The target is a bacterial protein containing a DUF4143 domain. Its binding site consists mainly of beta strands, bordered by loops and helical residues, and the binder is a nanobody.

Target sequence: MAGPLFESLVTLTVRVAAQVHRARIGHLRTSRGDREIDLVVEGLDGQVVAIEVKLSATVGDADVRHLLWLRDQMPDDVADLVVVTTGKYAYRRPDGVAVIPLGLLGA

Starting nanobody: EVQLVESGGGLVQPGGSLRLSCAASGFTISDYAMSWVRQAPGKGLEWIGRINTKDLTFYNPSLESLVTISRDNSKNTLYLQMNSLRAEDTATYYCARQAPGGFLFSLEGLDYWGQGTTVTVSS

The predicted pose of the binder on its target:
């Protein structure tokens, strides 16, 4: 039961932040269903931040593959790629994906 | 002349499925991002989703589990597949073309609209 609750809390947090910044929020799923990204946030300038949600403190390569794919598809439009976790520390992966604990999104 | 004509609406029971079509003429559908939008009786417009020129599909998060957007470029036609329909999905459904440089998730920049097709979800 923790997974769906965590995903809902992350989604609510992102929606509140998007409203404050007048950004819009969407979900990406390809027409064939082979790629999916939990949240895509579009700012007023048209740039997007793509966000995956993981109920874990650790992030492996499989967790970021759809984010990296999106960057390859829309390189001029993607401002950042993020995985939201249950960990303690924010950091950047060598591939450039930001890892941000949910507790730090509100700061 | 750019035209968009929606079809496939009608009466459907709760829990049912329906596929709407949007036939485009006067332009090549694969050259533009295309959106689906709906309006329930007495309500404002609600953006459903968009397919861009690279076939990436983006959805309103509140609807993403219920809908799938696709297109058939050989028929110059956009589709909206709707599943697990509820009474609150009763609305007029529109397809619309996105002007170049528009936003992904909004009604802004939709330059040509169809006349709509009505879906009624009722027992």

Nothing here was measured in an experiment: all structures and binding effects are computed predictions. Numbering runs sequentially along each chain and follows no antibody scheme.

In the starting model, the binder's CDR2 loop pairs its backbone with target H27 and R29, helped by nearby framework residues. CDR3 covers the patch around target R24 and E42. Each round swaps binder residues in the baseline, the best design so far, and compares the two.

## Round 1: positions 58 and 106

Swapping F to I at position 58 and S to I at position 106 gives a large predicted loss. In the baseline, binder F58 rests on target L28, and binder S106 on target R24. The variant cannot be placed reliably on the target, so there are no new contacts to tell us which swap matters.

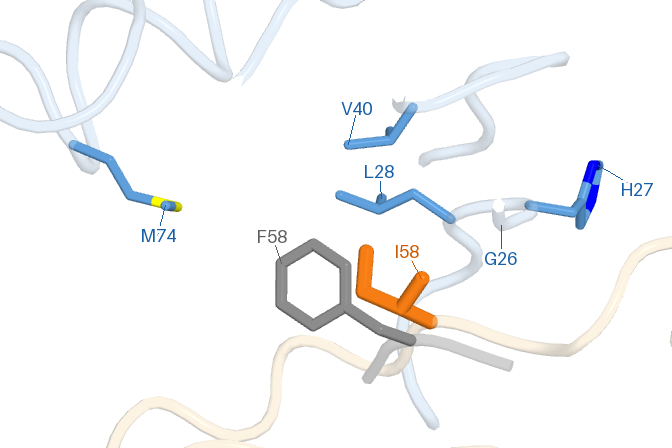
F to I at binder position 58, with the old side chain gray, the new one orange, and target residues including L28, V40 and M74 blue. In every panel, a dashed line is a polar contact in that particular model; the description keeps to bonds found in a majority of the models.

## Round 2: position 56

L to I at position 56 is superior by the score and enters the baseline. Leucine touches target W69 and M74, while isoleucine keeps both and adds L28 and Q73. The two are the same size, so branching closer to the backbone probably fits this largely hydrophobic patch better.

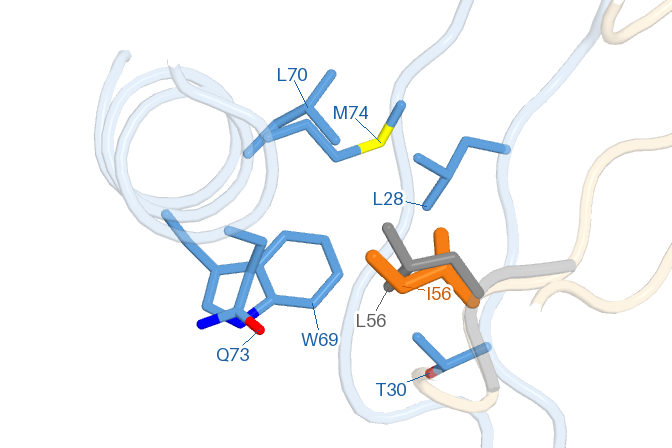
L to I at position 56, near target L28, W69, Q73 and M74.

## Round 3: position 103

F to P at position 103 leaves the score about level, and the baseline keeps phenylalanine. The aromatic ring lies against target E42, L44 and G46, whereas proline meets target R24. The ring's contacts therefore seem replaceable.

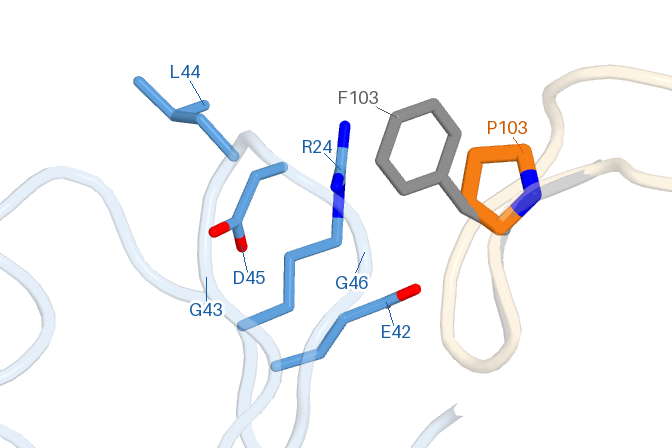
F to P at position 103, with target R24, E42, L44 and G46.

## Round 4: positions 59 and 105

Together, Y to R at position 59 and F to W at position 105 are predicted to destabilize the complex greatly. Binder Y59 had paired backbones with target H27 and leaned on R29, while binder F105 sat among target R24, I25, G26, V40 and E42. No dependable binding geometry emerges for the variant. Charge repulsion from R29 and crowding by tryptophan are both plausible, but neither is tested alone.

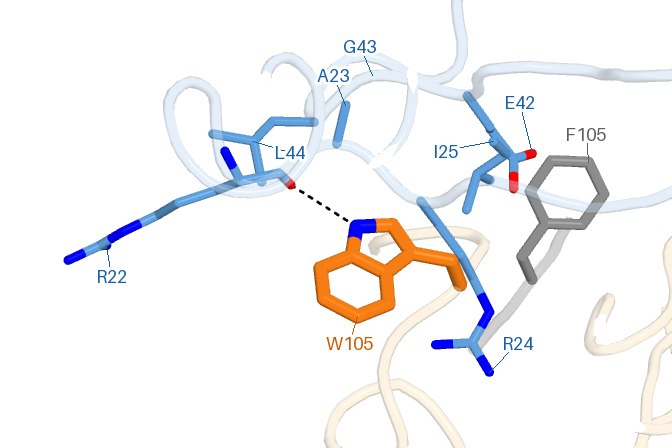
F to W at position 105, beside target R24, I25 and E42.

## Round 5: positions 57 and 103

A large predicted loss follows T to R at position 57 with F to R at position 103. Binder T57 had hydrogen-bonded to the backbone of target R29, and binder F103 had covered target E42, L44 and G46. The new arrangement is too uncertain to read, though two long cations may be unwelcome near target R24 and R29.

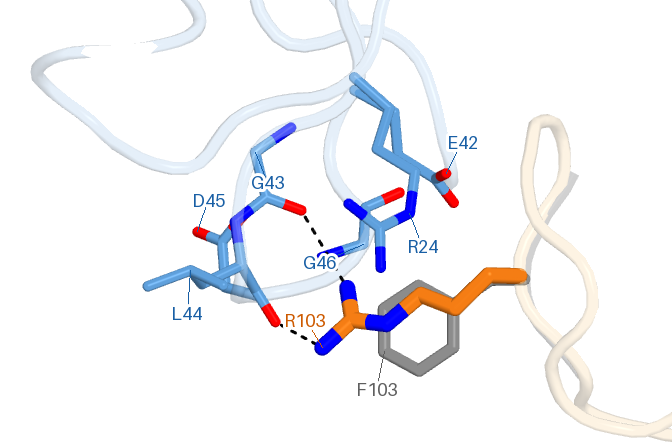
F to R at position 103, near target R24, E42 and D45.

## Round 6: positions 103 and 105

With F to W at both position 103 and position 105, the design is far inferior by the score. Both phenylalanines had touched target E42, and the variant has no trustworthy placement. It shares W105 with round 4, which suggests limited room there, although a second swap accompanies it each time.

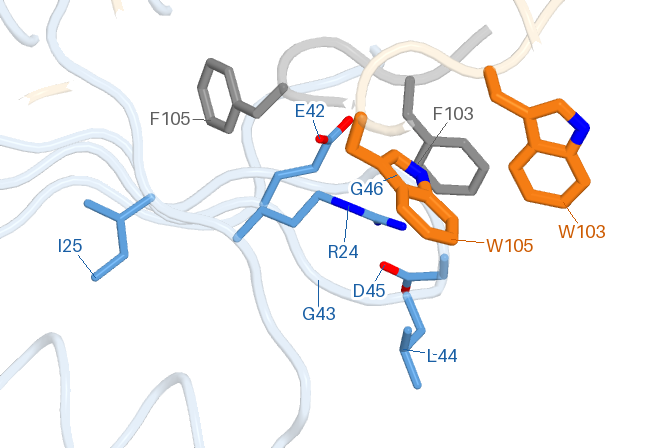
F to W at positions 103 and 105, laid onto the earlier design's pose, with target R24, I25, E42 and L44.

## Round 7: positions 98, 103, 104 and 106

Four swaps come together: Q to G at position 98, F to P at position 103, L to F at position 104, and S to D at position 106. The result is a predicted gain, and all four carry forward.

Binder position 98 has no lasting target contact before or after, and P103 only grazes target E42. Binder F104 lacks leucine's backbone hydrogen bond to E42 but extends its packing to target V48. Binder D106 stays against target R24 and adds a salt bridge. The packing or the charge pairing could help, but the credit belongs to the set.

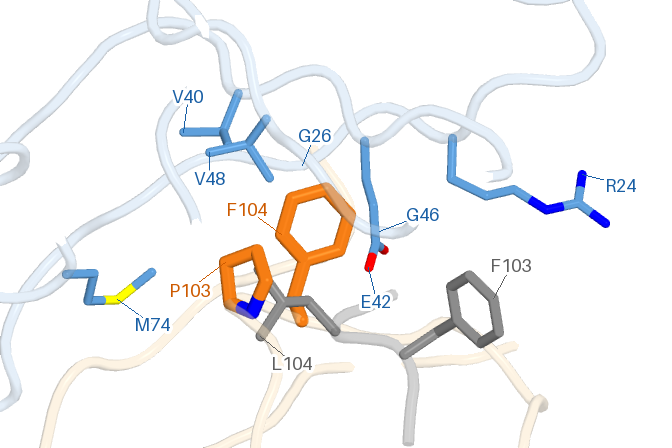
L to F at position 104 and F to P at position 103, with target R24, E42 and V48.

## Round 8: position 59

Y to F at position 59 is far inferior by the score. Only a hydroxyl is removed, and the residue still pairs with target H27 and lies on R29. Elsewhere, binder T68 loses its hydrogen bond to R29, while binder D55 gains a backbone bond to target S31. The hydroxyl may help organize the polar groups around R29, though the contacts hardly explain so large an effect.

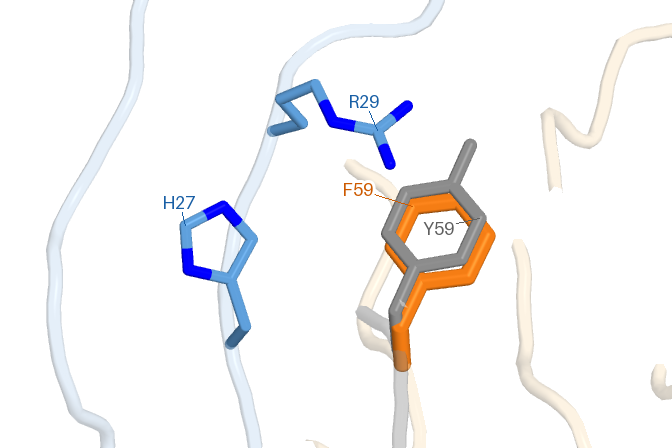
Y to F at position 59, beside target H27 and R29.

## Round 9: position 59

Y to W at position 59 brings a large predicted loss. Tryptophan retains the backbone pairing and touches both target H27 and R29. Binder D55 and T57 gain contacts with target S31, and binder E64 is no longer close to the like-charged target E36. Despite these attractive changes, the bond from binder T68 to R29 again disappears, hinting that the arrangement around R29 outweighs added contact.

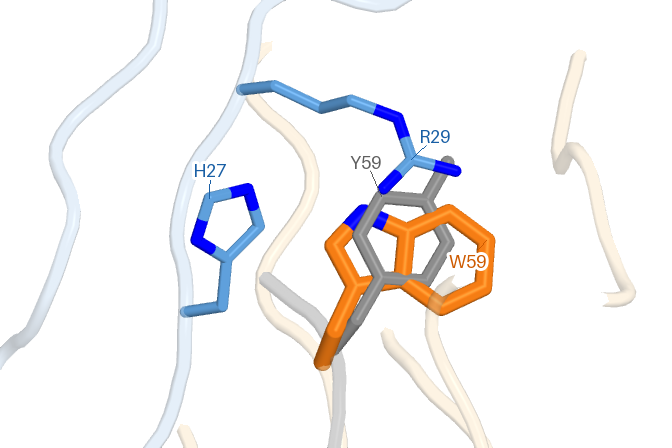
Y to W at position 59, with target H27 and R29.

## Round 10: position 104

F to P at position 104 is predicted to destabilize the complex. Both residues touch target E42 and V48, so the partners alone do not explain it. Proline offers less surface and may overconstrain the loop next to binder P103.

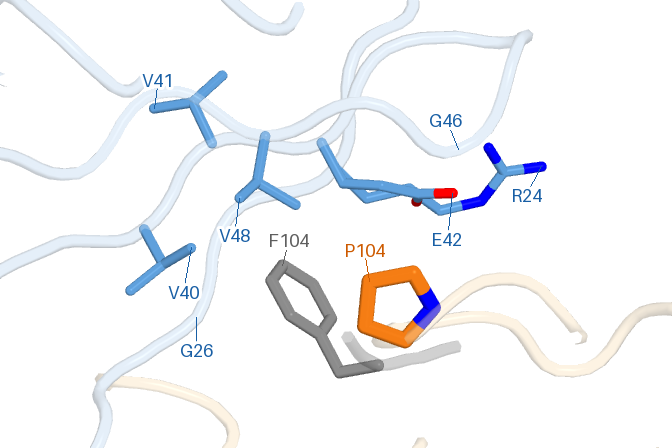
F to P at position 104, near target V40, E42 and V48.

## Round 11: position 59

The predicted loss from Y to S at position 59 is large. Tyrosine had paired with target H27 and rested on R29, whereas the serine variant finds no convincing placement. Read alongside round 8, this suggests that neither a ring nor a hydroxyl suffices alone.

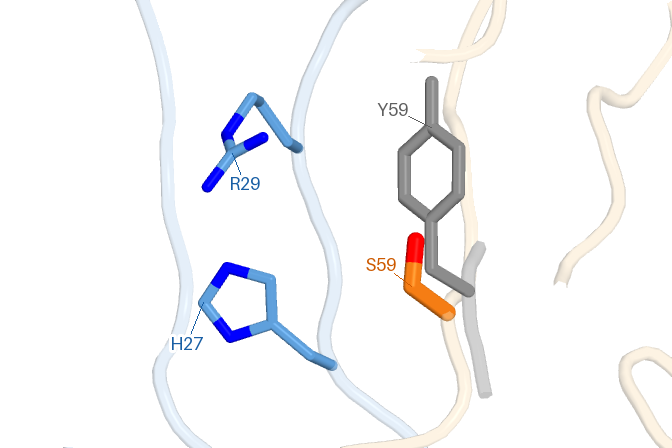
Y to S at position 59, next to target H27 and R29.

## Round 12: position 57

T to L at position 57 is inferior by the score. Leucine preserves the backbone pairing with target R29 and lies against R29, T30 and S31, but lacks threonine's additional hydrogen bond to the R29 backbone. Binder Y59 and E64 gain polar contacts with R29, while binder I56 loses touch with target Q73. The small polar side chain appears to be worth more than the extra packing.

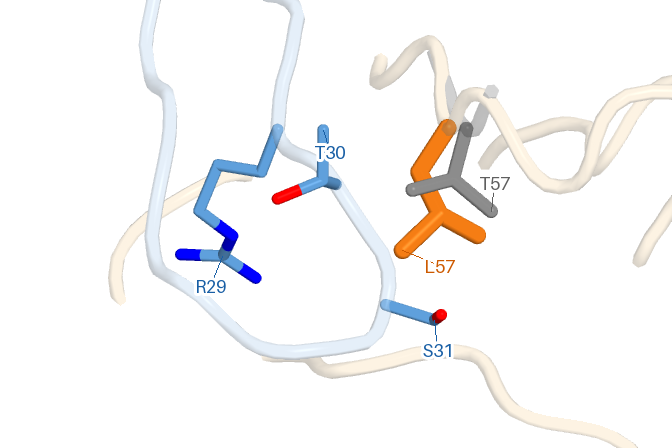
T to L at position 57, alongside target R29, T30 and S31.

## Round 13: position 103

P to G at position 103 gives a predicted loss. Either residue only brushes target E42, and binder E64 even gains a salt bridge to target R29. The contacts do not account for the result, but glycine's flexibility may make the loop costlier to order.

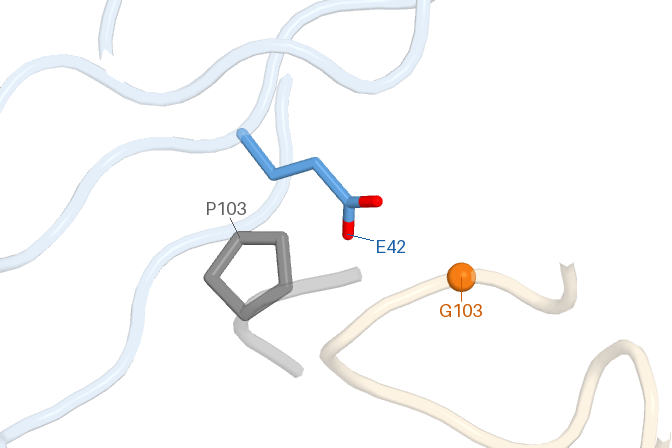
P to G at position 103 near target E42, with the old binder laid onto the new pose.

## Round 14: position 104

Changing F to L at position 104, back to the starting residue, is predicted to destabilize the complex. Leucine recovers the backbone hydrogen bond to target E42 and touches M74, but loses V48. Phenylalanine is thus preferred in this loop, perhaps for its overall fit.

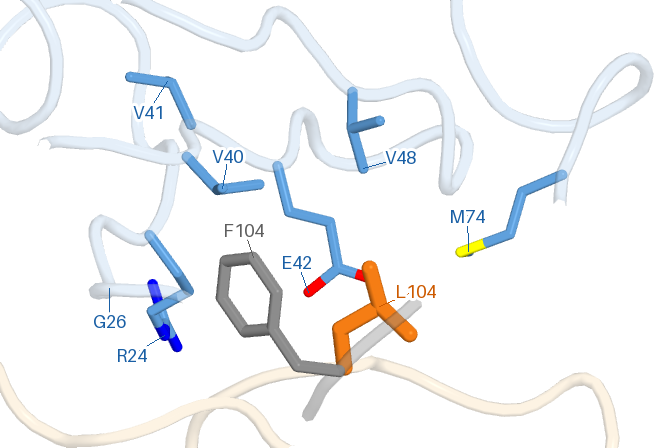
F to L at position 104, among target E42, V48 and M74.

## Round 15: position 107

L to H at position 107 is predicted to stabilize the complex and joins the baseline. Neither residue makes sustained contact with the target. A salt bridge forms between binder E64 and target R29, but it also appeared with the losses in rounds 12 and 13. The cause is unclear and may be an indirect effect on CDR3 shape.

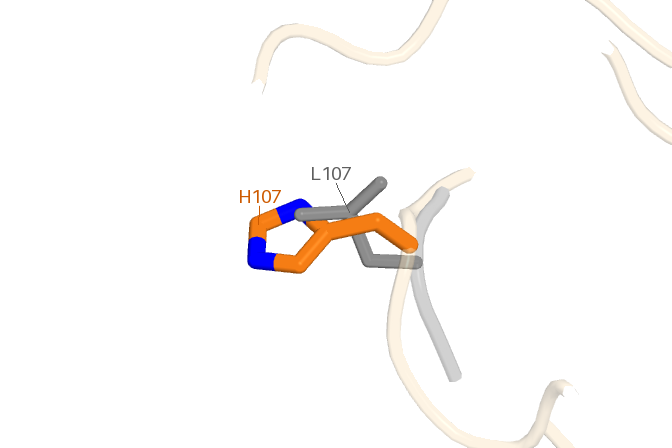
L to H at position 107, with no target residue close enough to draw.

## Round 16: positions 104 and 106

F to M at position 104 with D to S at position 106 is superior by the score, and both swaps are kept. In the baseline containing H107, binder F104 touches target E42, V48, M74 and D77 and makes a backbone hydrogen bond to E42. Methionine retains only the E42 interactions. Serine stays against target R24 without aspartate's salt bridge.

These reduced contacts do not explain the predicted gain, and the swaps cannot be separated. Evidently neither the V48 contact nor this salt bridge is essential in the model.

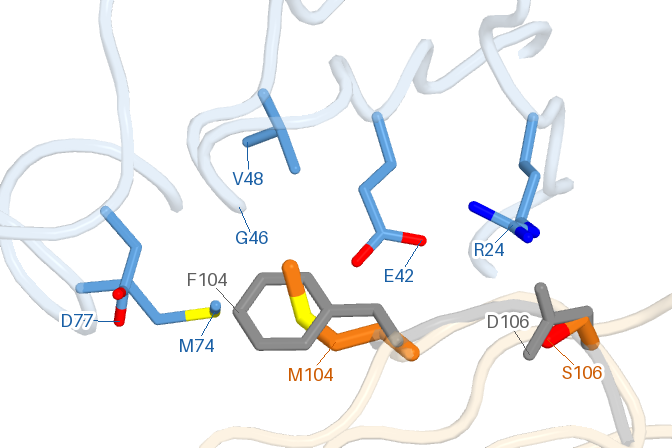
F to M at position 104 and D to S at position 106, with target R24, E42, V48 and M74.

## Round 17: positions 56, 101, 103 and 104

This round combines I to L at position 56, G to R at position 101, P to G at position 103, and M to L at position 104. It yields a predicted loss.

Binder L56 gives up target L28 and Q73, and G103 leaves target R24 to skim E42. Binder L104 keeps the backbone bond to E42 but shifts its packing to target L44. Binder R101 just reaches target D77, where glycine had no steady partner. Elsewhere, binder R50 gains a salt bridge to E42, and binder F58 loses target M74. Rounds 2 and 13 make positions 56 and 103 reasonable suspects, without isolating them here.

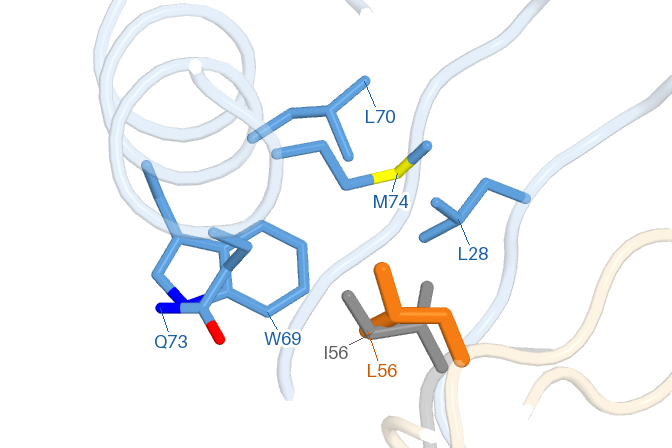
I to L at position 56, near target L28, W69, Q73 and M74.

## What the predictions favor

The best design comes from round 16 and is far superior to the start by the score, with a confidently modelled interface. It differs from the start by carrying I56, G98, P103, M104 and H107.

Final nanobody: EVQLVESGGGLVQPGGSLRLSCAASGFTISDYAMSWVRQAPGKGLEWIGRINTKDITFYNPSLESLVTISRDNSKNTLYLQMNSLRAEDTATYYCARGAPGGPMFSHEGLDYWGQGTTVTVSS

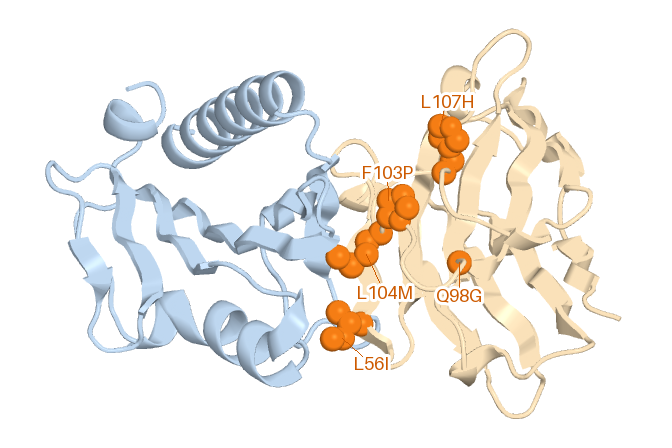
The whole final complex, with the target pale blue, the binder pale orange, and side chains that differ from the start as orange spheres.

In CDR2, the predictions favor backbone pairing with target H27 and R29, flanked by hydrophobic packing. Binder position 56 prefers isoleucine to leucine against target L28, W69 and M74, with F58 packing alongside. Position 57 prefers small, hydrogen-bonding threonine to leucine. Position 59 strongly favors tyrosine, since phenylalanine, tryptophan and serine each bring a large predicted loss. Binder framework residues E64, V67 and T68 complete the polar network around target R29.

In CDR3, binder F105 spans the strand surface from target R24 to E42, and binder E108 pairs its charge with R24. Proline is preferred over glycine at position 103. Position 104 suits a sizeable nonpolar side chain, either phenylalanine with D106 or, better, methionine with S106. Histidine is favored over leucine at position 107 despite having no steady target contact.

The predictions argue against replacing binder Y59 or placing proline at position 104. Tryptophan at 103 or 105, arginine at 57 or 103, and isoleucine at 58 or 106 also call for caution, although each appears only in combination with another swap.